An arginine stands in the middle of a helical stretch on our target, a Rha family transcriptional regulator, of which the sequence here may be a single domain. Its long side chain offers a binder both a positive charge and a run of nonpolar carbons to lean against. Around it lie two glutamates, a methionine and an isoleucine.

The target sequence is: MKNPFEKLVEHFGSQNATAAALGVKQGTVSGWVRGVHGMAAEVAMRAEIVTNGEIKARDLRPSIPGHAA

The starting binder, a nanobody of 124 residues, is: QVQLVESGGGLVQTGDSLRLSCAASGRTSSIDIMGWFRQAPGKERELVAAILPPTGSPYYADFAKGRFTISRDNAKNMLYLRMSSLKPEDTAVYYCAALTFETSGDGKFAAFYWGQGTQVTVSS

Modelled complex:
């Protein structure tokens, strides 16, 4: 399965379009795709809403589910 | 500065239905998305359902599909969540949220506004 951040960018068509849809800077999106930093929980939930569920918040924050589940 | 007030929570039994309401006031023209979220004891807050103004297109999390219905009354700035076939696992604090999307000095800016939450408890 492809990197969920790459899927997110593909959904919107570009990193710039992704940033605009989520209300963040393009550099923030680049950092997600490169794995330099993670996505905040609120931003992940926003992403799930604006993609109509095609990209799930849990997939954008997979490092969280591993801590107990 | 958006104010959100939830109501309709309470104690119900497994299988019951419940309708939550959320009244939005203040700078409601800046609201892009309204939605319902929930946080169960010991869990992270999670999306339940959202609706996109002005089109009114609904989105549901997987666990809510088929049991929950989100709706909005644009004239009254009210958001509703009708929950049916309730289960003990639906026990949580339910929050109304407004996602604003407006341009200001630094460009495009999105923010979350939260209500104080309403408790829903589903007993077995």
């Amino acid at each position: 399965m492809k990197n969920p951040f790459e899927k997110l960018v593909e959904h919107f068509g570009s990193q710039n379009a992704t940033a605009a849809a989520l209300g963040v800077k393009q550099g923030t999106v680049s950092g997600w795709v490169r794995g330099v930093h993670g996505m905040a929980a609120e931003v992940a939930m926003r992403a799930e809403i604006v993609t109509n569920g095609e990209i799930k918040a849990r997939d954008l924050r997979p490092s969280i589910p591993g801590h107990a589940a | 500065q958006v104010q959100l007030v939830e109501s309709g929570g309470g104690l119900v039994q497994t299988g019951d239905s419940l309708r939550l309401s959320c009244a939005a006031s203040g700078r409601t023209s800046s609201i892009d998305i309204m939605g319902w979220f929930r946080q169960a004891p010991g869990k992270e807050r999670e999306l339940v359902a959202a609706i996109l103004p002005p089109t009114g297109s609904p989105y549901y999390a997987d666990f809510a599909k088929g049991r929950f219905t989100i709706s909005r009354d644009n004239a009254k700035n009210m958001l509703y969540l009708r929950m049916s076939s309730l289960k003990p696992e639906d026990t949580a604090v339910y929050y109304c949220a407004a996602l604003t999307f407006e341009t200001s000095g630094d460009g495009k800016f999105a923010a979350f506004y939260w209500g104080q939450g309403t408790q829903v408890t589903v007993s077995s």

Residues are numbered sequentially along each chain, without an antibody numbering scheme. Every structure here is computed, and every verdict on binding is calculated from those structures rather than measured.

In the starting model, the binder's CDR3 residues Leu99, Ala110 and Phe112 surround that arginine, the target's Arg46. Binder Ile33 in CDR1, Leu47 in the framework, and Ala50 and Leu52 in CDR2 gather around target Ile49, while framework Phe37 meets target Met45. Binder Tyr59 and Trp114 donate hydrogen bonds to target Glu48 and Glu42, respectively. Each candidate makes one or more swaps in the running best and is compared with it.

We begin with Tyr59Phe in CDR2. The tyrosine hydrogen-bonds to target Glu48 and rests against Glu48, Asn52 and Gly53. This candidate is a much poorer predicted binder. The model cannot place it reliably on the target, so there are no new contacts to read. Phenylalanine keeps the ring and lacks only the hydroxyl, which suggests that the bond to the Glu48 carboxylate is an important anchor.

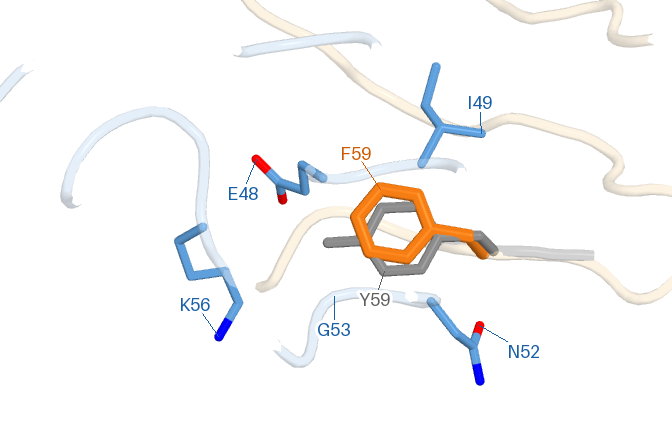
Tyr59Phe, overlaid on the earlier design's pose near target Glu48, Asn52 and Gly53, with the old side chain gray, the new one orange and target residues blue. Throughout, dashed lines are the polar contacts of just the one model drawn; the description keeps to bonds found in a majority of the models.

Leu99Val/Phe101Ile changes two CDR3 residues. Leu99 lies against target Arg46, and Phe101 only grazes target Ala20, Ala21 and Gly23. The calculation disfavors the pair, and the binding arrangement becomes uncertain. Both replacements are smaller and branch close to the backbone, so they may fail to reach the target, but we cannot tell which swap is responsible.

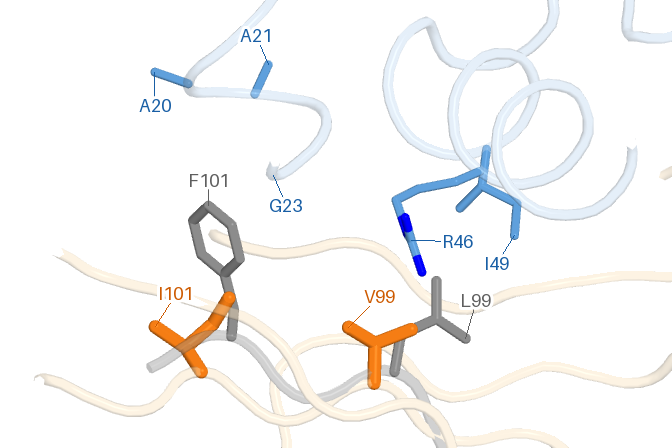
Leu99Val/Phe101Ile, overlaid on the earlier design's pose, with target Ala20, Ala21, Gly23, Arg46 and Ile49.

Now take Ile33Thr/Phe112Ser. In CDR1, Ile33 touches target Ile49, and in CDR3, Phe112 lies against target Glu42 and Arg46. Together the swaps are predicted to be damaging, and no dependable complex emerges. Each puts a small polar side chain where a hydrophobic one covered the helix. Lost nonpolar contact is a reasonable explanation, at either position or both.

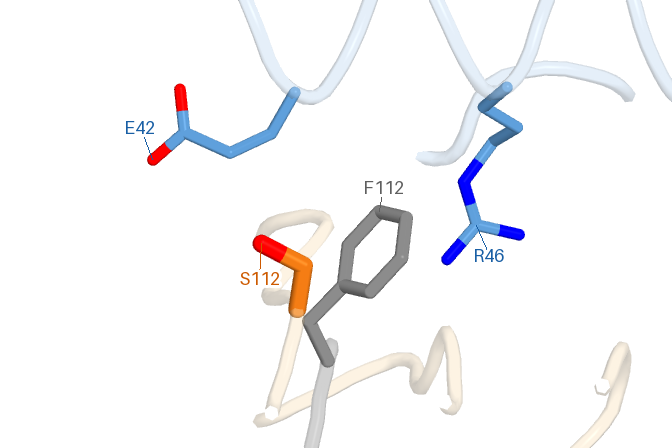
The Phe112Ser swap beside target Glu42 and Arg46.

Phe109Ser alters a CDR3 residue that has no consistent contact with the target in the starting design. Predicted binding is essentially unchanged. The serine just brushes target Gly23. At this stage the ring seems to contribute little, and the starting design remains the running best.

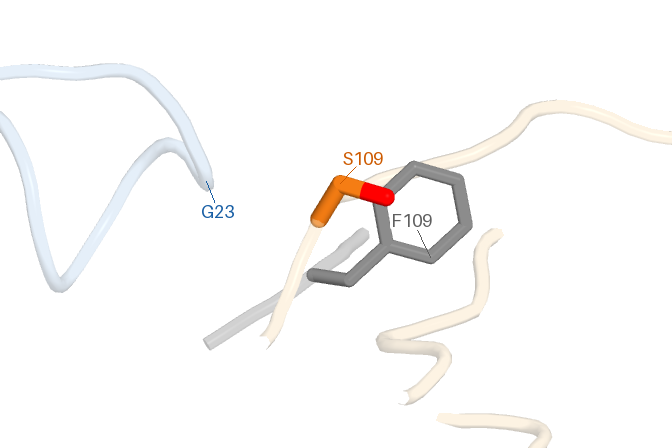
Phe109Ser next to target Gly23.

With Phe112Trp, the swap falls on the ring that meets target Glu42 and Arg46. The result is a poorer predicted binder, whose position on the target is unresolved. Tryptophan is still aromatic, but its double ring may be too bulky for this spot. Belonging to the same chemical class does not guarantee a fit.

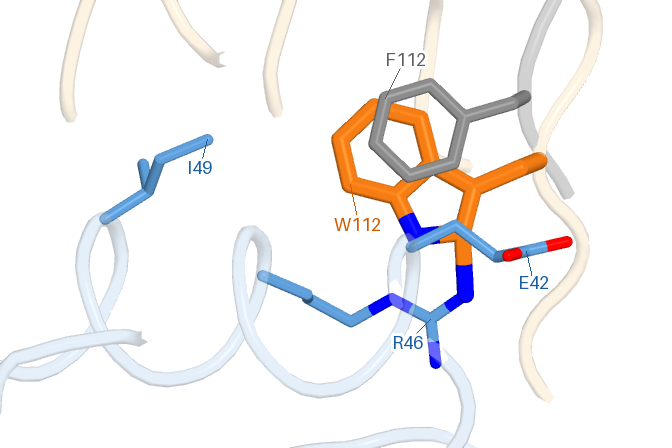
Phe112Trp among target Glu42, Arg46 and Ile49.

Thr100Gly/Phe101Leu involves neighbors in CDR3. Thr100 makes no lasting target contact, and Phe101 skims target Ala20, Ala21 and Gly23. This candidate is favored by the calculation and becomes the running best. Leu101 now sits against target Arg46, Gly100 lightly touches the same residue, and binder Phe109 gains a contact with target Lys25. Glycine may let the loop settle differently, while leucine suits the nonpolar stem of the arginine. The two swaps share the credit, since neither is tested alone.

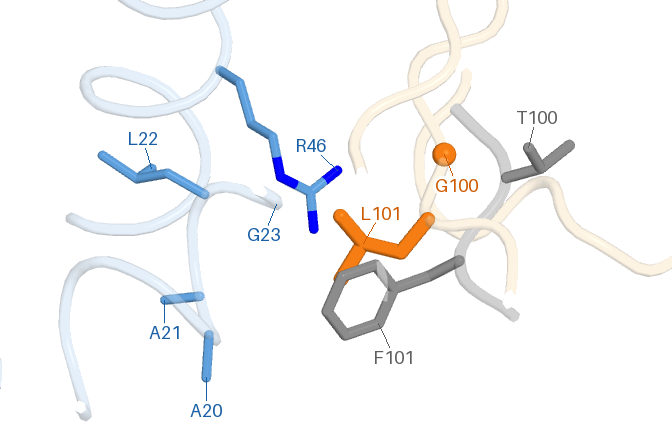
Thr100Gly/Phe101Leu with target Ala20, Ala21, Leu22, Gly23 and Arg46.

Next comes Gly100Tyr/Phe112His. The glycine has only a faint contact with target Arg46, whereas Phe112 lies against both Glu42 and Arg46. The combination is predicted to be damaging. Tyr100 still only grazes the arginine, and His112 retains Glu42 alone. Binder Leu99 loses Arg46, and Trp114 loses its hold on Glu42, including the hydrogen bond. A salt bridge appears between binder Asp62 and target Lys56, but apparently does not compensate. The added bulk at 100 or the more polar ring at 112 may unsettle CDR3.

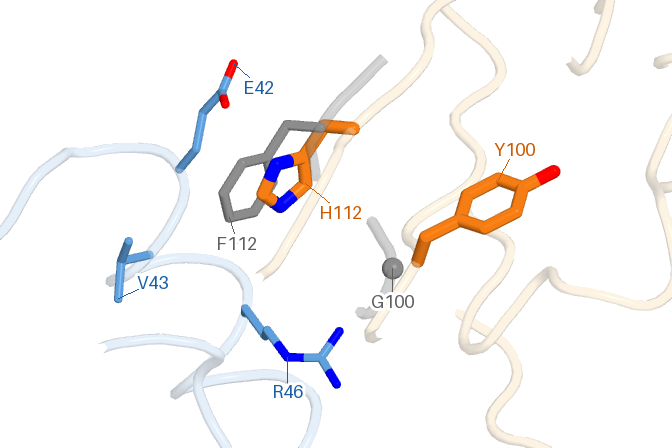
Gly100Tyr/Phe112His near target Glu42, Val43 and Arg46.

Ser57His sits in CDR2, where the serine makes no regular contact with the target. The calculation has no real preference, so the running best keeps its serine. His57 does form a hydrogen bond to target Asn52. A bond at the rim may simply replace bonds to water, leaving little net gain.

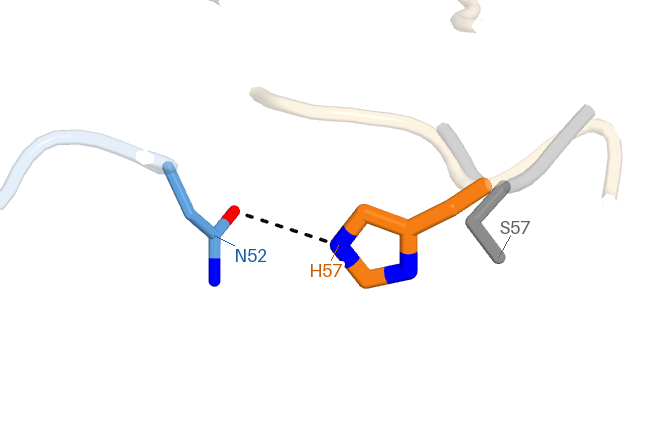
Ser57His beside target Asn52.

Consider Leu52Ile/Ala110Gly. Leu52 in CDR2 touches target Ile49. In the running best, Ala110 in CDR3 rests on target Gly23, and their backbones share a hydrogen bond. The candidate is a poorer predicted binder. Ile52 keeps the Ile49 contact, but Gly110 gives up Gly23 and only brushes Arg46. Binder Leu101, Phe109 and Trp114 also lose close contact with target Arg46, Lys25 and Glu42, respectively. Glycine can make the same backbone bond as alanine, so the trouble may be a looser loop, although an effect of Ile52 cannot be excluded.

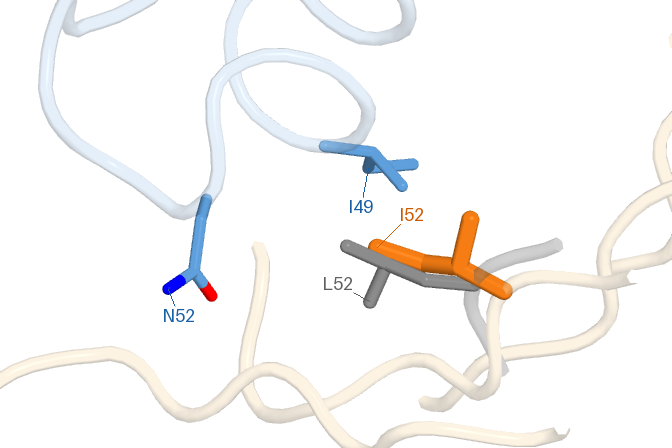
The Leu52Ile swap with target Ile49 and Asn52.

Leu101Gly/Lys108Glu again changes CDR3. Leu101 leans on target Arg46, and Lys108 makes glancing contact with target Gly23 and Val24. The calculation strongly disfavors this candidate and finds no trustworthy placement for it. Removing the leucine side chain plausibly uncovers the arginine and slackens the loop. The charge reversal at 108 could contribute as well.

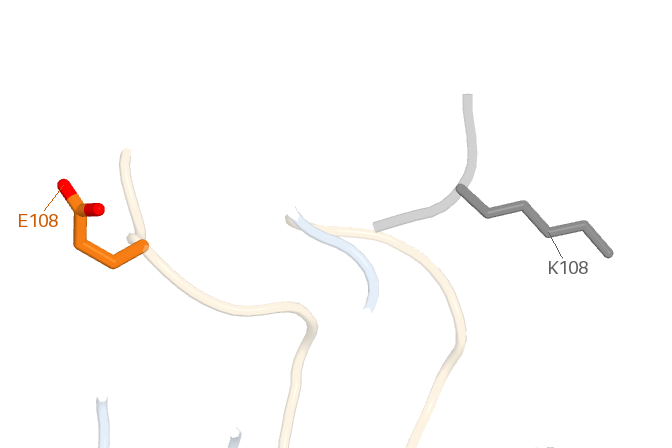
The Lys108Glu swap, overlaid on the earlier design's pose, with no target residue close enough to draw.

In CDR2, Thr55Ser removes a methyl group from a residue with no stable target contact. The swap is predicted to be tolerated, with no appreciable gain, and is not carried forward. Serine likewise stays clear of the target, as we might expect for a conservative change outside the interface.

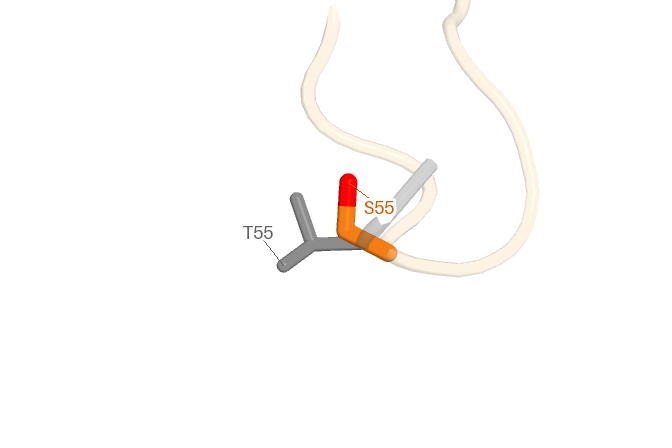
Thr55Ser, with no target residue near enough to be shown.

Leu99Phe returns to the CDR3 leucine that lies against target Arg46. This is a far better predicted binder, and it takes over as the running best. Phe99 keeps Arg46 and also reaches target Met45. A larger, flat side chain probably fills the space along the helix more completely, and aromatic rings pair well with both methionine and arginine. The earlier setback with the shorter valine fits this reading, though that swap had a companion.

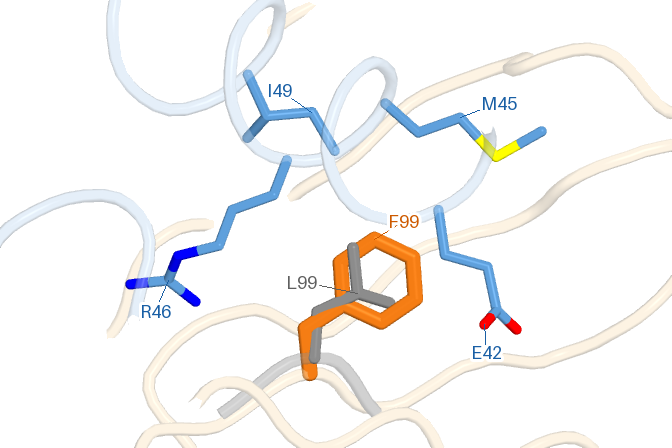
Leu99Phe among target Glu42, Met45, Arg46 and Ile49.

Gly107Pro/Phe112Gly pairs two more CDR3 swaps. Gly107 has no steady partner on the target, while Phe112 now lies against target Glu42 and Val43. The pair is predicted to be severely damaging, and the model settles on no reliable complex. Losing the whole ring at 112 is a likely cause, but proline restricts the backbone and could also distort the loop.

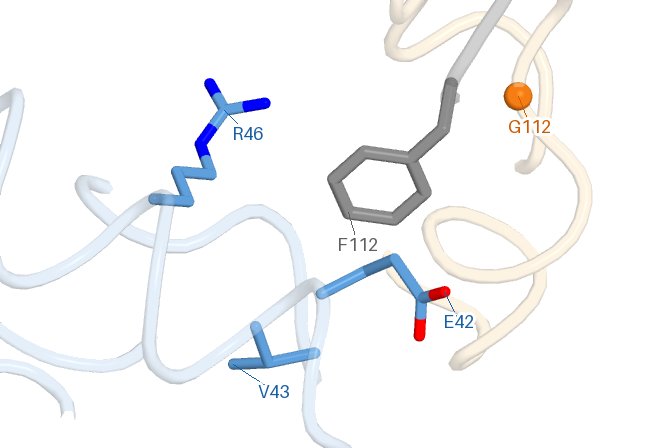
The Phe112Gly swap near target Glu42, Val43 and Arg46.

Tyr59Leu revisits the CDR2 tyrosine, which still hydrogen-bonds to target Glu48 and touches Asn52 and Gly53. The calculation disfavors it by a wide margin, leaving the docking too uncertain to describe. Leucine, like phenylalanine before it, is hydrophobic but has no hydrogen bond to offer the glutamate. Both results point to a need for the hydroxyl at this position.

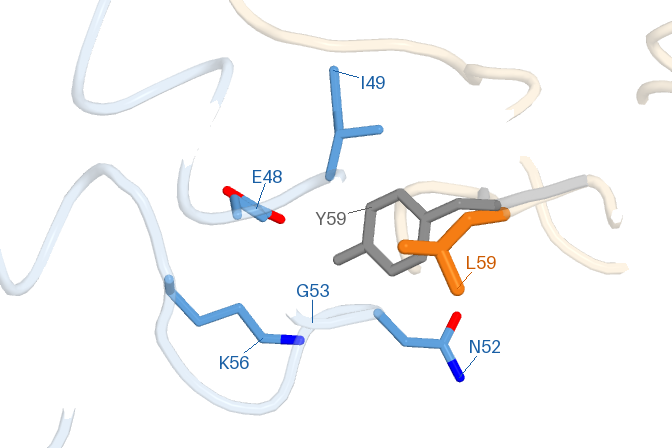
Tyr59Leu, overlaid on the earlier design's pose, with target Glu48, Asn52 and Gly53.

In Ile33Leu/Leu101Phe, both original residues touch target Arg46, Ile33 from CDR1 and Leu101 from CDR3. Ile33 also meets target Ile49. The outcome is a much poorer predicted binder. Leu33 keeps only Ile49, while Phe101 contacts Gly23 and Arg46. Binder Phe99 loses target Met45 and Phe109 loses target Val24, although Tyr59 gains a hydrogen bond to target Lys56. All the swapped residues are hydrophobic, so shape is the likely issue: either swap could disturb the close fit around the arginine.

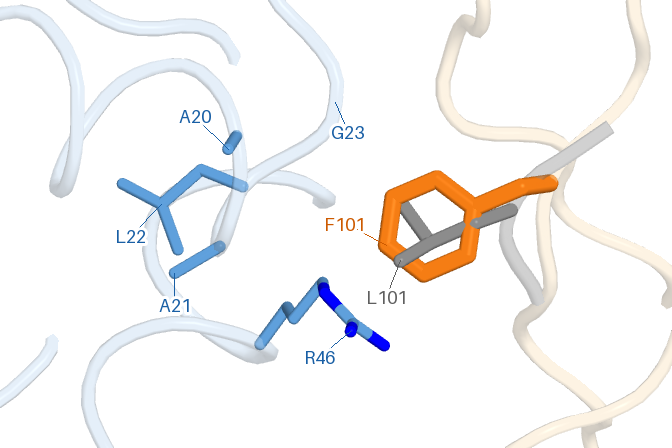
The Leu101Phe swap with target Ala20, Ala21, Leu22, Gly23 and Arg46.

Pro53Leu replaces a CDR2 proline that makes no consistent target contact. The swap is predicted to be advantageous, and the candidate becomes the running best. Leu53 does not engage the target either, and neighboring Leu52 actually loses its contact with target Ile49. The contacts do not explain the gain. Removing a proline may let CDR2 take a more suitable shape, but that is conjecture.

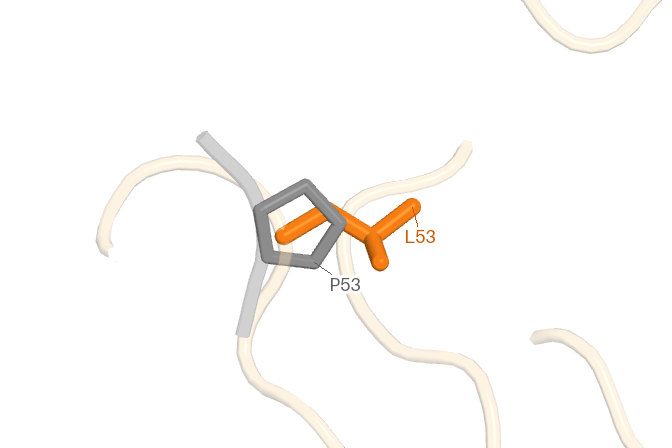
Pro53Leu, with no target residue within drawing range.

Phe112Asn changes the CDR3 ring that rests against target Glu42 and Val43. This candidate is disfavored by the calculation. Asn112 hydrogen-bonds to Glu42, and binder Asp62 forms a salt bridge with target Lys56, but Phe99 loses target Met45 and Ala110 loses its close fit against target Gly23. The new polar contacts seem a poor exchange for a ring that covers the helix and may also brace the rest of CDR3.

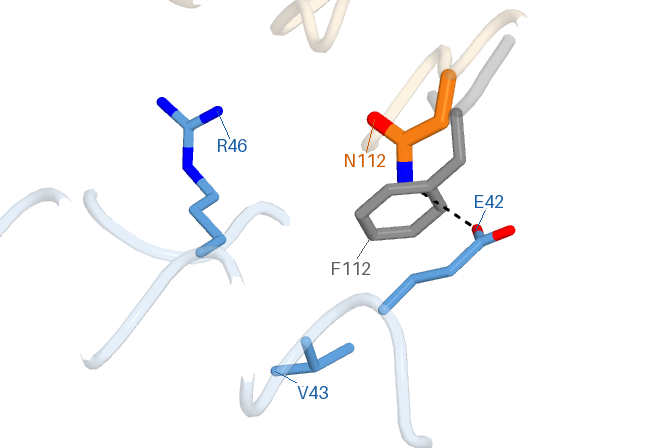
Phe112Asn beside target Glu42, Val43 and Arg46.

The overall best design therefore carries Pro53Leu/Leu99Phe/Thr100Gly/Phe101Leu. It is a far better predicted binder than the starting nanobody, and its interface is modelled with confidence.

Its sequence is: QVQLVESGGGLVQTGDSLRLSCAASGRTSSIDIMGWFRQAPGKERELVAAILLPTGSPYYADFAKGRFTISRDNAKNMLYLRMSSLKPEDTAVYYCAAFGLETSGDGKFAAFYWGQGTQVTVSS

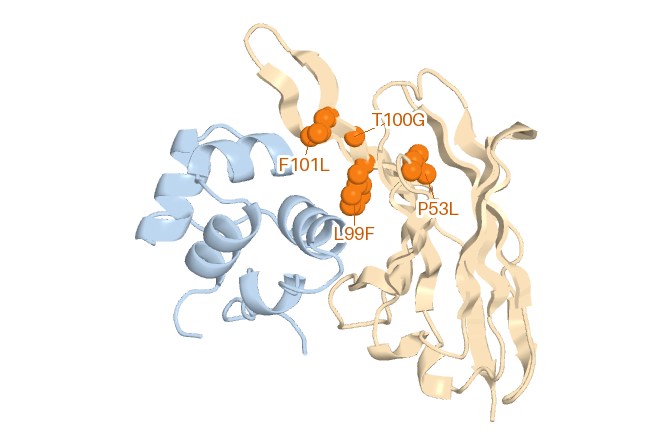
The final complex, with the target pale blue, the binder pale orange and the side chains that differ from the start as orange spheres.

What does this target want from a binder? The predictions favor a closely fitted hydrophobic surface over its helix, centered on Arg46. In the binder, that means phenylalanine at 99 to span target Met45 and Arg46, and phenylalanine at 112 against Glu42 and Val43. Ile33 and Leu101 complete the cover of the arginine, and Gly100 accompanies them, though the evidence for these three comes from paired swaps. Binder Phe37 meets Met45, and Leu47 and Ala50 meet Ile49, but these positions go untested.

The favored design adds a few well-placed polar anchors. Tyrosine at 59, with its hydroxyl bonded to target Glu48, has the clearest support. In the final model, binder Trp114 also bonds to target Glu42, and Asp32 forms a salt bridge with Arg46. Ala110 makes a backbone bond to target Gly23, with Phe109 alongside on Val24 and Lys25. Leucine is preferred to proline at binder position 53, for reasons that remain unclear.

The calculations argue against removing the hydroxyl at 59, making the ring at 112 larger, smaller or polar, and disturbing the side chains fitted around Arg46. Extra hydrogen bonds or salt bridges at the rim bring no predicted benefit in these candidates, and they do not make up for a weakened hydrophobic center.